# Nanobody mutations against a DUF342 domain-containing protein

The target is a DUF342 domain-containing protein from Nitrospinota: MSGLKSAWEISLEKSDKMVPGAKKRKKLTRKQKETIAEIRKECQAAIADKDVTLQHKLAHLEDRIPPEQLEIESEKLRQEFAEEKERLEKEMESRIEAVRESSQ

The starting nanobody, numbered sequentially rather than by an antibody scheme, is: QVQLVESGGGLVQPGGSLRLSCAASGFIFSKYRMSWVRQAPGEGFEWVSSIRSGGITSDGDSAKGRFTTSRDDAKNTLYLQMSNLQPEDTGVYYCATSRLTSTGRWYVSWGQGTQVTVSS

Modelled complex:
Amino acid sequence: MSGLKSAWEISLEKSDKMVPGAKKRKKLTRKQKETIAEIRKECQAAIADKDVTLQHKLAHLEDRIPPEQLEIESEKLRQEFAEEKERLEKEMESRIEAVRESSQ
Amino acid sequence: QVQLVESGGGLVQPGGSLRLSCAASGFIFSKYRMSWVRQAPGEGFEWVSSIRSGGITSDGDSAKGRFTTSRDDAKNTLYLQMSNLQPEDTGVYYCATSRLTSTGRWYVSWGQGTQVTVSS
Repeated sequence: MSGLKSAWEISLEKSDKMVPGAKKRKKLTRKQKETIAEIRKECQAAIADKDVTLQHKLAHLEDRIPPEQLEIESEKLRQEFAEEKERLEKEMESRIEAVRESSQ
Repeated sequence: QVQLVESGGGLVQPGGSLRLSCAASGFIFSKYRMSWVRQAPGEGFEWVSSIRSGGITSDGDSAKGRFTTSRDDAKNTLYLQMSNLQPEDTGVYYCATSRLTSTGRWYVSWGQGTQVTVSS
């Protein structure tokens, strides 16, 4: 991992919601910032794995089933990817929140 | 083990061209689909294109009309010819392959990436 903050780390720091009391806990330690960055990179990598897999599954499907069935089966695969992506993002957000709430 | 090594990135002006290469080893290259994937600064990954054995390509929206994906199975090398590059094409470009194992699981192998920067 490079030592430079990514654009999404910077965006995260600026996107905190205005909630009573929540702003008072927005000062993150360097270690917390590093941990959050790692969690985000893990999620991005996992989604990228699923995306490449999706593209190869779609191409594999084209090779094996008739065109008249292709749209239905392709949409099933895309929906499965969308659901998995959302699950990974939700897990990431939960892990990030746990880091923000930790004392260290 | 599977190794994928990208090269050919660099700094170019808008409108310029680059050719990226991906040297593959550790598997029977000619039997597998290969993909190009990129990651712009601060963004997630974007699938660029795929190419199967026999040379048939599938292009993502960003690649259509500007990028050509090819492979040389004798050299175990995947290529991406990029033309009319724009600042939005700046990012790290990765090659990847996936395989379906005998147990029905898909897994993906990635290269380390090569940097492309489009800037005046």

All structures and binding changes here are computed predictions, not measurements.

## Serine 53 to proline

The binder's Ser53, in CDR2, has no steady target contact. What does proline do there?

The variant ranks higher than the start and becomes the incumbent. Pro53 makes no steady contact either, but the binder's Arg52 gains a salt bridge to target Glu62, and its Trp106 now packs against target His60. Proline restricts the backbone, so it may hold the neighboring arginine in a useful position.

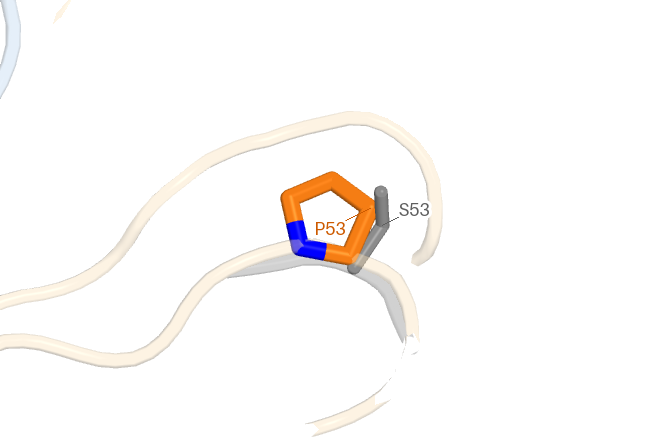
Serine 53 to proline is shown with no target residue close enough to draw; close-ups color old side chains gray, new ones orange and target residues blue. These views use one predicted model apiece and draw its polar contacts as dashes; the text follows the consensus of the predictions, so the two can differ.

## Arginine 33 to aspartate, arginine 52 to lysine

In CDR1, Arg33 packs against the target's His56, Ala59 and His60. In CDR2, Arg52 rests on target Ala59 and forms salt bridges with Glu62 and Asp63. How does replacing both fare?

The variant scores far below the incumbent. No reliable binding arrangement emerges, so there are no new contacts to inspect, and either mutation could be responsible.

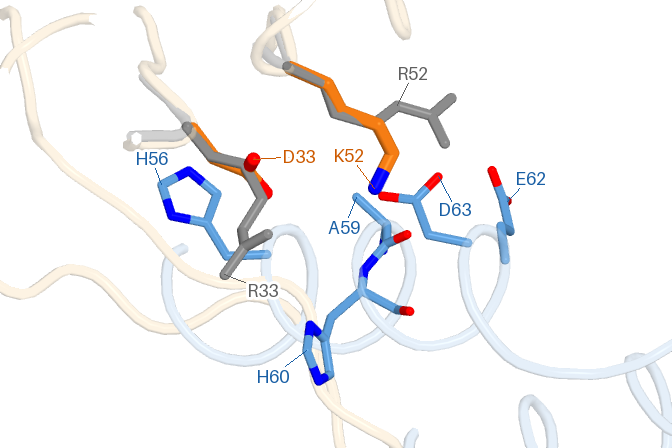
Asp33 and Lys52 are overlaid on the earlier pose, near target His56, Ala59, His60, Glu62 and Asp63.

## Arginine 52 to lysine

Can lysine, with the same positive charge, stand in for the binder's Arg52 against target Ala59, Glu62 and Asp63?

This mutation alone is predicted to impair binding severely, leaving the complex uncertain. Charge is apparently not enough. Arginine's broad guanidinium group reaches farther and offers more hydrogen bonds, which probably helps it engage neighboring carboxylates together.

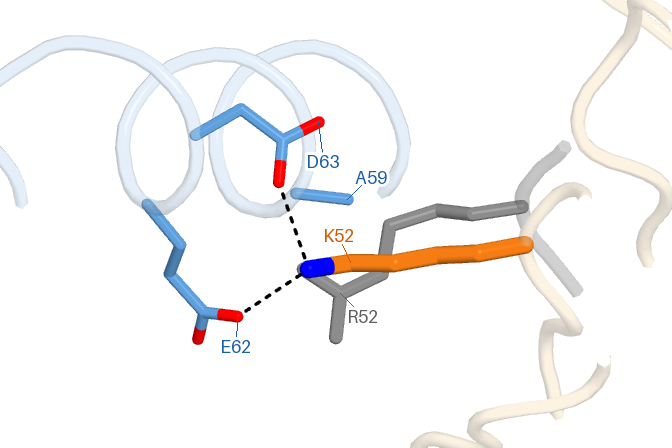
Arginine 52 to lysine is shown with target Ala59, Glu62 and Asp63.

## Arginine 33 to aspartate, threonine 97 to glutamine

The binder's Arg33 lies against target His56, Ala59 and His60, while Thr97 in CDR3 only grazes His56. What follows from an acid at one site and a longer amide at the other?

The calculation strongly disfavors the pair and finds no dependable pose. Shortening residue 33 may cost packing in this setting, but glutamine's share cannot be separated.

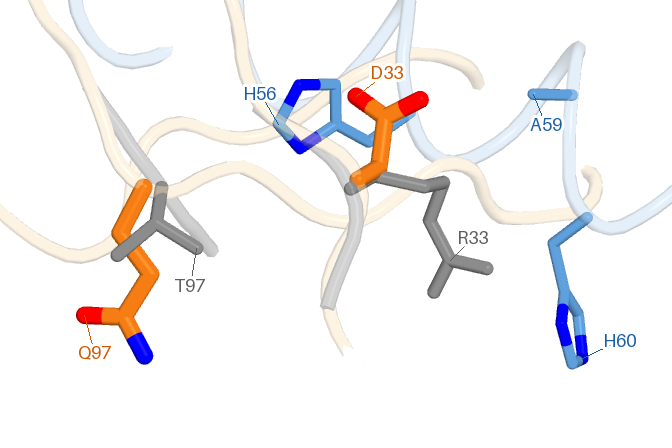
Asp33 and Gln97 are overlaid on the earlier pose, near target His56, Ala59 and His60.

## Arginine 52 to lysine, serine 58 to threonine

Arg52 pairs with the target's Glu62 and Asp63, whereas Ser58, also in CDR2, has no lasting contact. How do these conservative mutations fare together?

The variant ranks far lower and cannot be placed with confidence. Lys52 does as much alone, so little is learned about Thr58.

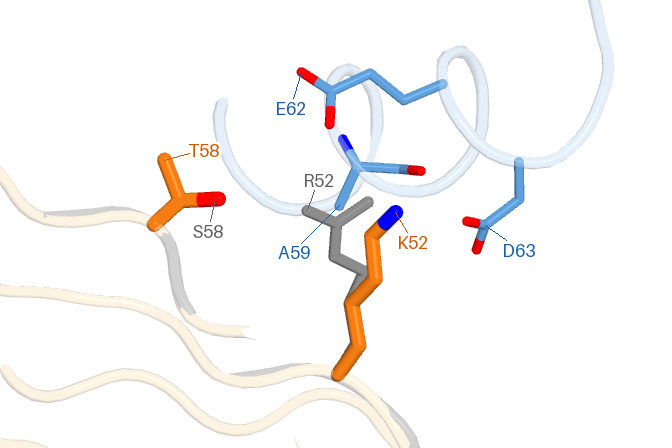
Lys52 and Thr58 are overlaid on the earlier pose, near target Ala59, Glu62 and Asp63.

## Arginine 33 to lysine, threonine 97 to isoleucine

Here the binder keeps a positive charge against target His56, Ala59 and His60, and puts a hydrophobic side chain where Thr97 brushes His56. What is the result?

The pair is predicted to impair binding greatly, and no clear pose remains. A positive residue 33 evidently does not guarantee a fit, though isoleucine could equally be the cause.

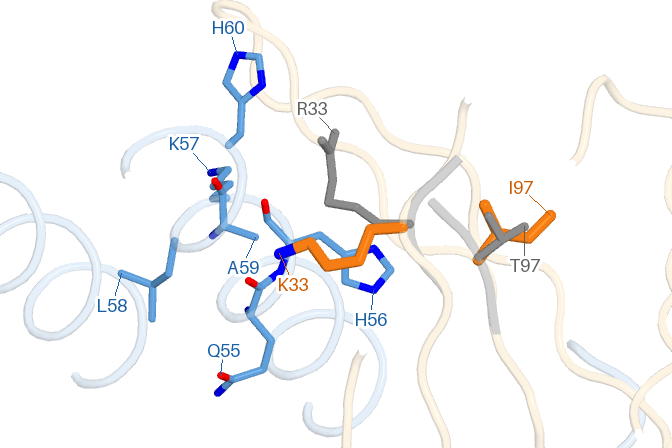
Lys33 and Ile97 are overlaid on the earlier pose, near target residues Gln55 through His60.

## Arginine 33 to aspartate

What happens when the only mutation is at the binder's Arg33, which packs on target His56, Ala59 and His60?

The variant scores far below the incumbent, without a trustworthy pose. Aspartate is much shorter and opposite in charge, and the rest of this particular binder seems unable to accommodate the difference.

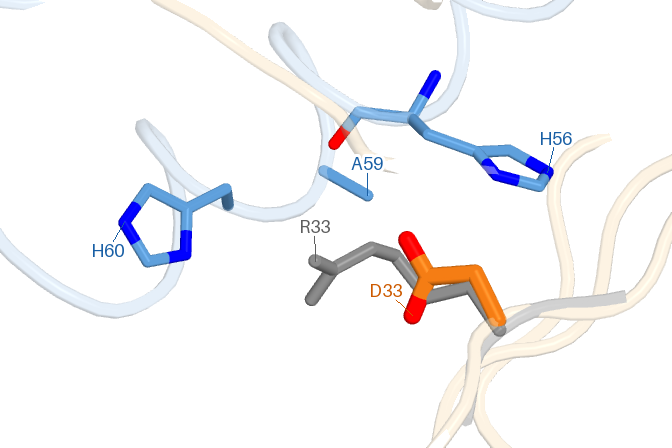
Asp33 is overlaid on the earlier pose, near target His56, Ala59 and His60.

## Serine 35 to glutamine, serine 50 to tryptophan

Ser35 in CDR1 hydrogen-bonds to target His56, and Ser50 in CDR2 lightly touches target Gln55 and His56. How do larger side chains fare here?

They are heavily disfavored by the calculation, which settles on no convincing complex. Both serines sit close to the target helix, so crowding is plausible, although neither mutation is tested separately.

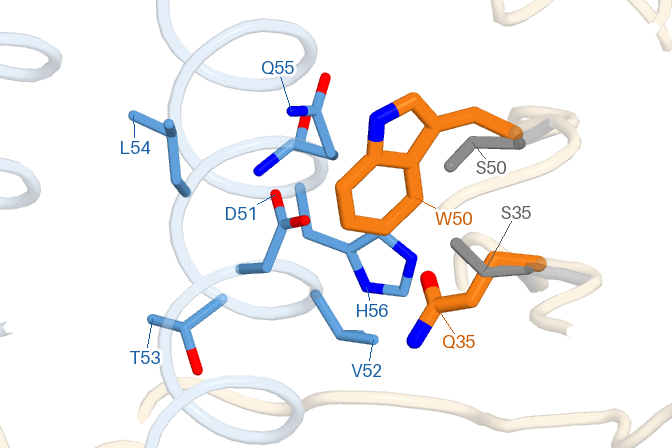
Gln35 and Trp50 are overlaid on the earlier pose, near target residues Asp51 through His56.

## Tyrosine 107 to phenylalanine

Tyr107 in CDR3 packs against the target's Met1. What does removing its hydroxyl do?

The variant ranks lower than the incumbent. Phe107 has no steady target contact, the pose shifts, and the binder's Trp106 loses its packing on target His60. This position may influence how the loop sits, perhaps favoring a polar tip.

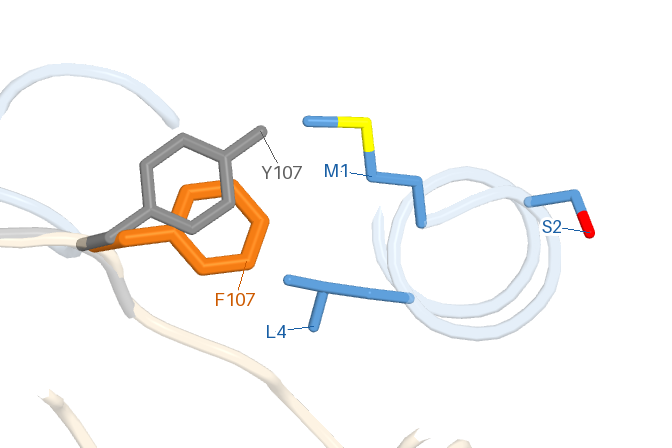
Tyrosine 107 to phenylalanine is shown with target Met1, Ser2 and Leu4.

## Tyrosine 32 to histidine

Tyr32 in CDR1 makes no sustained contact with the target. Does a smaller, more polar ring matter?

It is predicted to impair binding sharply, and the binder's placement becomes uncertain. Target contacts do not explain this; tyrosine may support the shape of the loop.

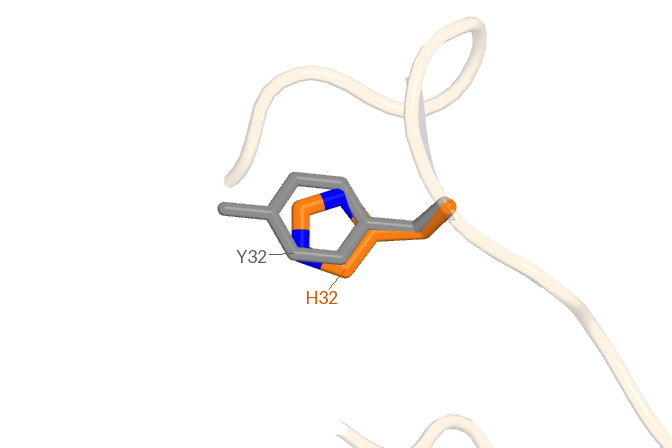
His32 is overlaid on the earlier pose, with no target residue close enough to draw.

## Lysine 31 to serine, leucine 100 to arginine

Neither Lys31 in CDR1 nor Leu100 in CDR3 steadily touches the target. What comes of removing a positive charge from one loop and adding one to the other?

The variant scores far below the incumbent and yields no reliable pose. The contacts offer no explanation, though repulsion between the binder's Arg100 and nearby target Lys57 is conceivable.

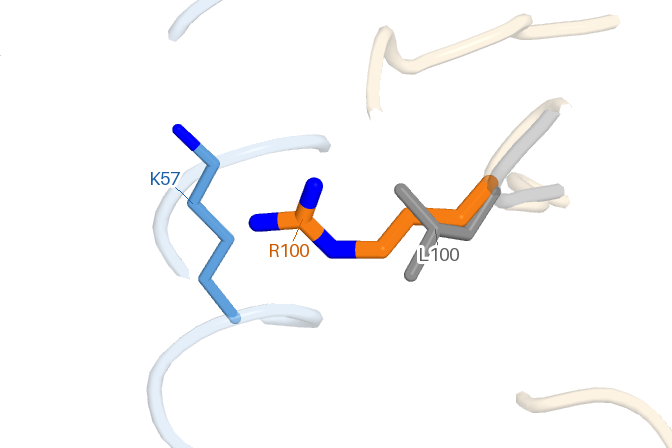
Leucine 100 to arginine is overlaid on the earlier pose, near target Lys57.

## Serine 98 to asparagine

Ser98 in CDR3 packs against target His56 and hydrogen-bonds to it. Can another polar residue do the job?

The calculation strongly disfavors asparagine, giving no well-defined complex. The amide can form hydrogen bonds, but probably needs more room than this spot against the helix allows.

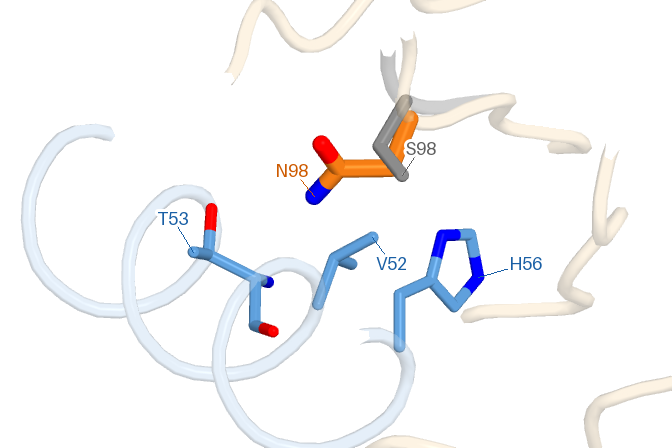
Asn98 is overlaid on the earlier pose, near target Val52, Thr53 and His56.

## Methionine 34 to tyrosine, isoleucine 56 to threonine

Met34 in CDR1 just brushes target His56, and the binder's Ile56, in CDR2, has no steady contact. How do an aromatic ring and a small polar side chain fare in their places?

The variant scores above the incumbent and replaces it, carrying both mutations forward with Pro53. The binder's Tyr34 still only grazes target His56, and its Thr56 makes no lasting contact. An indirect effect on the loops is possible, but neither mutation can be credited individually.

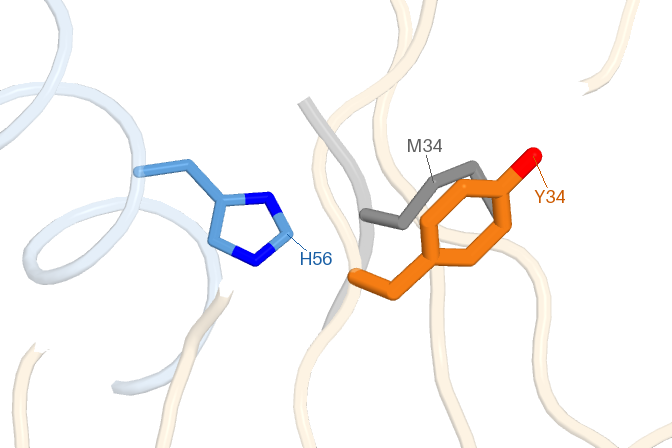
Methionine 34 to tyrosine is shown with target His56.

## Arginine 33 to aspartate, arginine 52 to lysine

In the new incumbent, Arg33 packs on target His56 and His60 and hydrogen-bonds to His60. Arg52 packs on target Ala59 and Glu62 and forms salt bridges with Glu62 and Asp63. How does the double replacement fare in this background?

It ranks far lower, with no dependable pose. Tyr34 and Thr56 apparently do not make the binder tolerant of this pair.

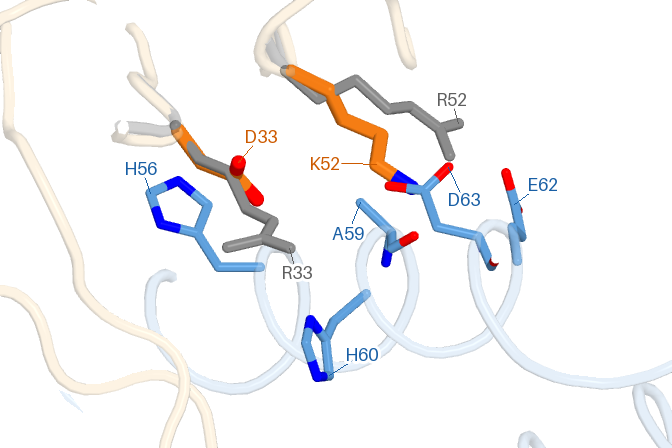
Lys52 and Asp33 are overlaid on the earlier pose, near target His56, Ala59, His60, Glu62 and Asp63.

## Tyrosine 32 to histidine, arginine 52 to lysine

The binder's Tyr32 has no steady contact, while its Arg52 engages target Ala59, Glu62 and Asp63. What does changing both do?

The combination is predicted to impair binding severely, leaving the pose unresolved. Each mutation is costly alone in the previous incumbent, so both may contribute.

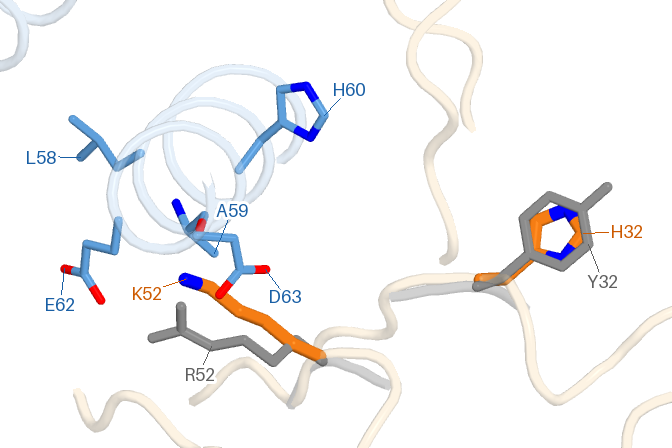
Lys52 and His32 are overlaid on the earlier pose, near target Leu58, Ala59, His60, Glu62 and Asp63.

## Arginine 33 to aspartate, serine 58 to threonine

The binder's Arg33 contacts target His56 and His60, and its Ser58 holds no steady contact. How does aspartate fare with threonine as its partner?

The variant scores far below the incumbent and has no credible pose. This resembles the result for Asp33 alone, suggesting that Thr58 does not compensate.

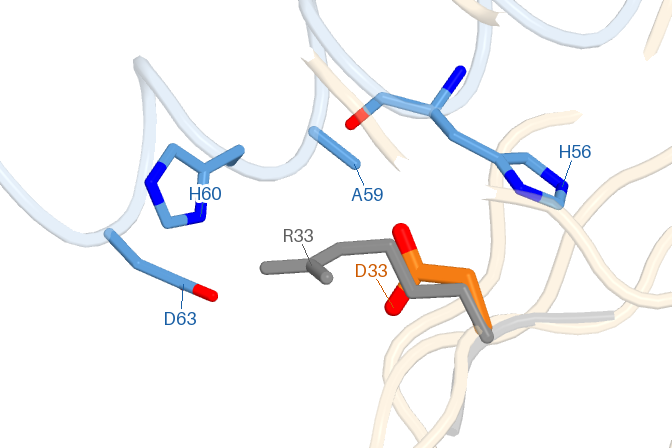
Arginine 33 to aspartate is overlaid on the earlier pose, near target His56, Ala59, His60 and Asp63.

## Arginine 33 to aspartate, tyrosine 107 to arginine

The binder's Arg33 packs on target His56 and His60, with a hydrogen bond to His60. Its Tyr107 has no steady target contact in this incumbent. How does aspartate fare with arginine as its partner?

The variant ranks far higher and becomes the incumbent. Asp33 keeps the packing on both target histidines and a hydrogen bond to His60, while Arg107 makes no steady contact.

The pose shifts. The binder's Ser35 and Ser98 lose their hydrogen bonds to target His56, and Ser98 now packs on target Val52 and hydrogen-bonds to Thr53. The binder's Arg52 trades packing on target Ala59 for packing on His60.

Since Asp33 is disfavored in every other combination tried, Arg107 may permit a seating that suits the short acid, perhaps by altering CDR3 or restoring the binder's positive charge. Arg107 is never tested alone, so the gain belongs to the pair.

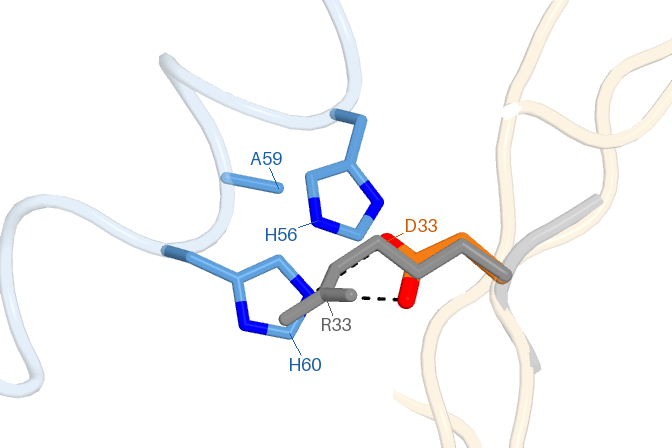
Arginine 33 to aspartate is shown with target His56, Ala59 and His60, the old binder overlaid on the new pose.

## The resulting design

The best design carries Asp33, Tyr34, Pro53, Thr56 and Arg107. It ranks far higher than the start, and its interface is predicted with confidence.

Its sequence is: QVQLVESGGGLVQPGGSLRLSCAASGFIFSKYDYSWVRQAPGEGFEWVSSIRPGGTTSDGDSAKGRFTTSRDDAKNTLYLQMSNLQPEDTGVYYCATSRLTSTGRWRVSWGQGTQVTVSS

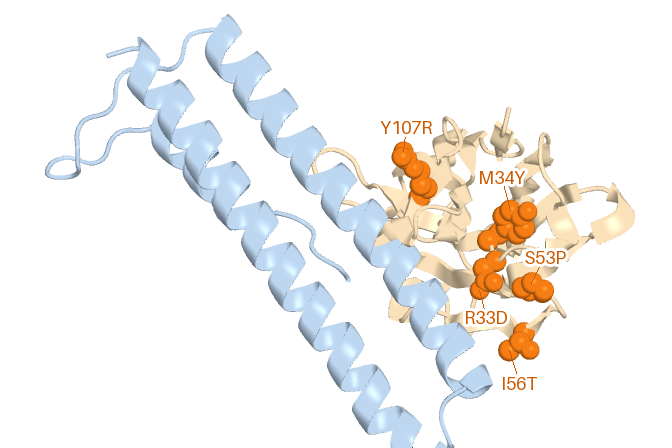
The whole final complex shows the target in pale blue, the binder in pale orange and side chains that differ from the start as orange spheres.

## What this target wants from a binder

The predictions favor a binder that lies along the target's helical surface from Gln44 to Asp63. At the acidic end, they favor arginine at binder position 52, forming salt bridges with target Glu62 and Asp63 and a hydrogen bond to the backbone of Ala59. Binder position 33 meets target His56 and His60. Arginine serves there, and aspartate is favored only alongside Arg107.

In the middle, small binder residues fit closely: Ala96 against target Val52, and Ser98 against Val52 and Thr53.

Large and hydrophobic side chains supply much of the remaining packing. The binder's Trp106 covers target Thr53, His56 and Lys57, and its Val108 meets Asp49 and Val52. From the framework, Phe45 covers target Gln44, Ala45 and Ala48, Trp47 meets Gln55, and Trp110 packs on Ala48 and Val52. The binder's Gln39 and Trp110 also hydrogen-bond to target Gln44 and Asp49, respectively. These residues are never mutated, so their importance is inferred from the modelled contacts.

Away from the target, the predictions favor Pro53 and the pairing of Tyr34 with Thr56 in the binder. They disfavor lysine at 52, histidine at 32, asparagine at 98, phenylalanine at 107, and enlarging serines 35 and 50 together. Even a conservative mutation can be costly, and one disfavored alone can be favored with a suitable partner.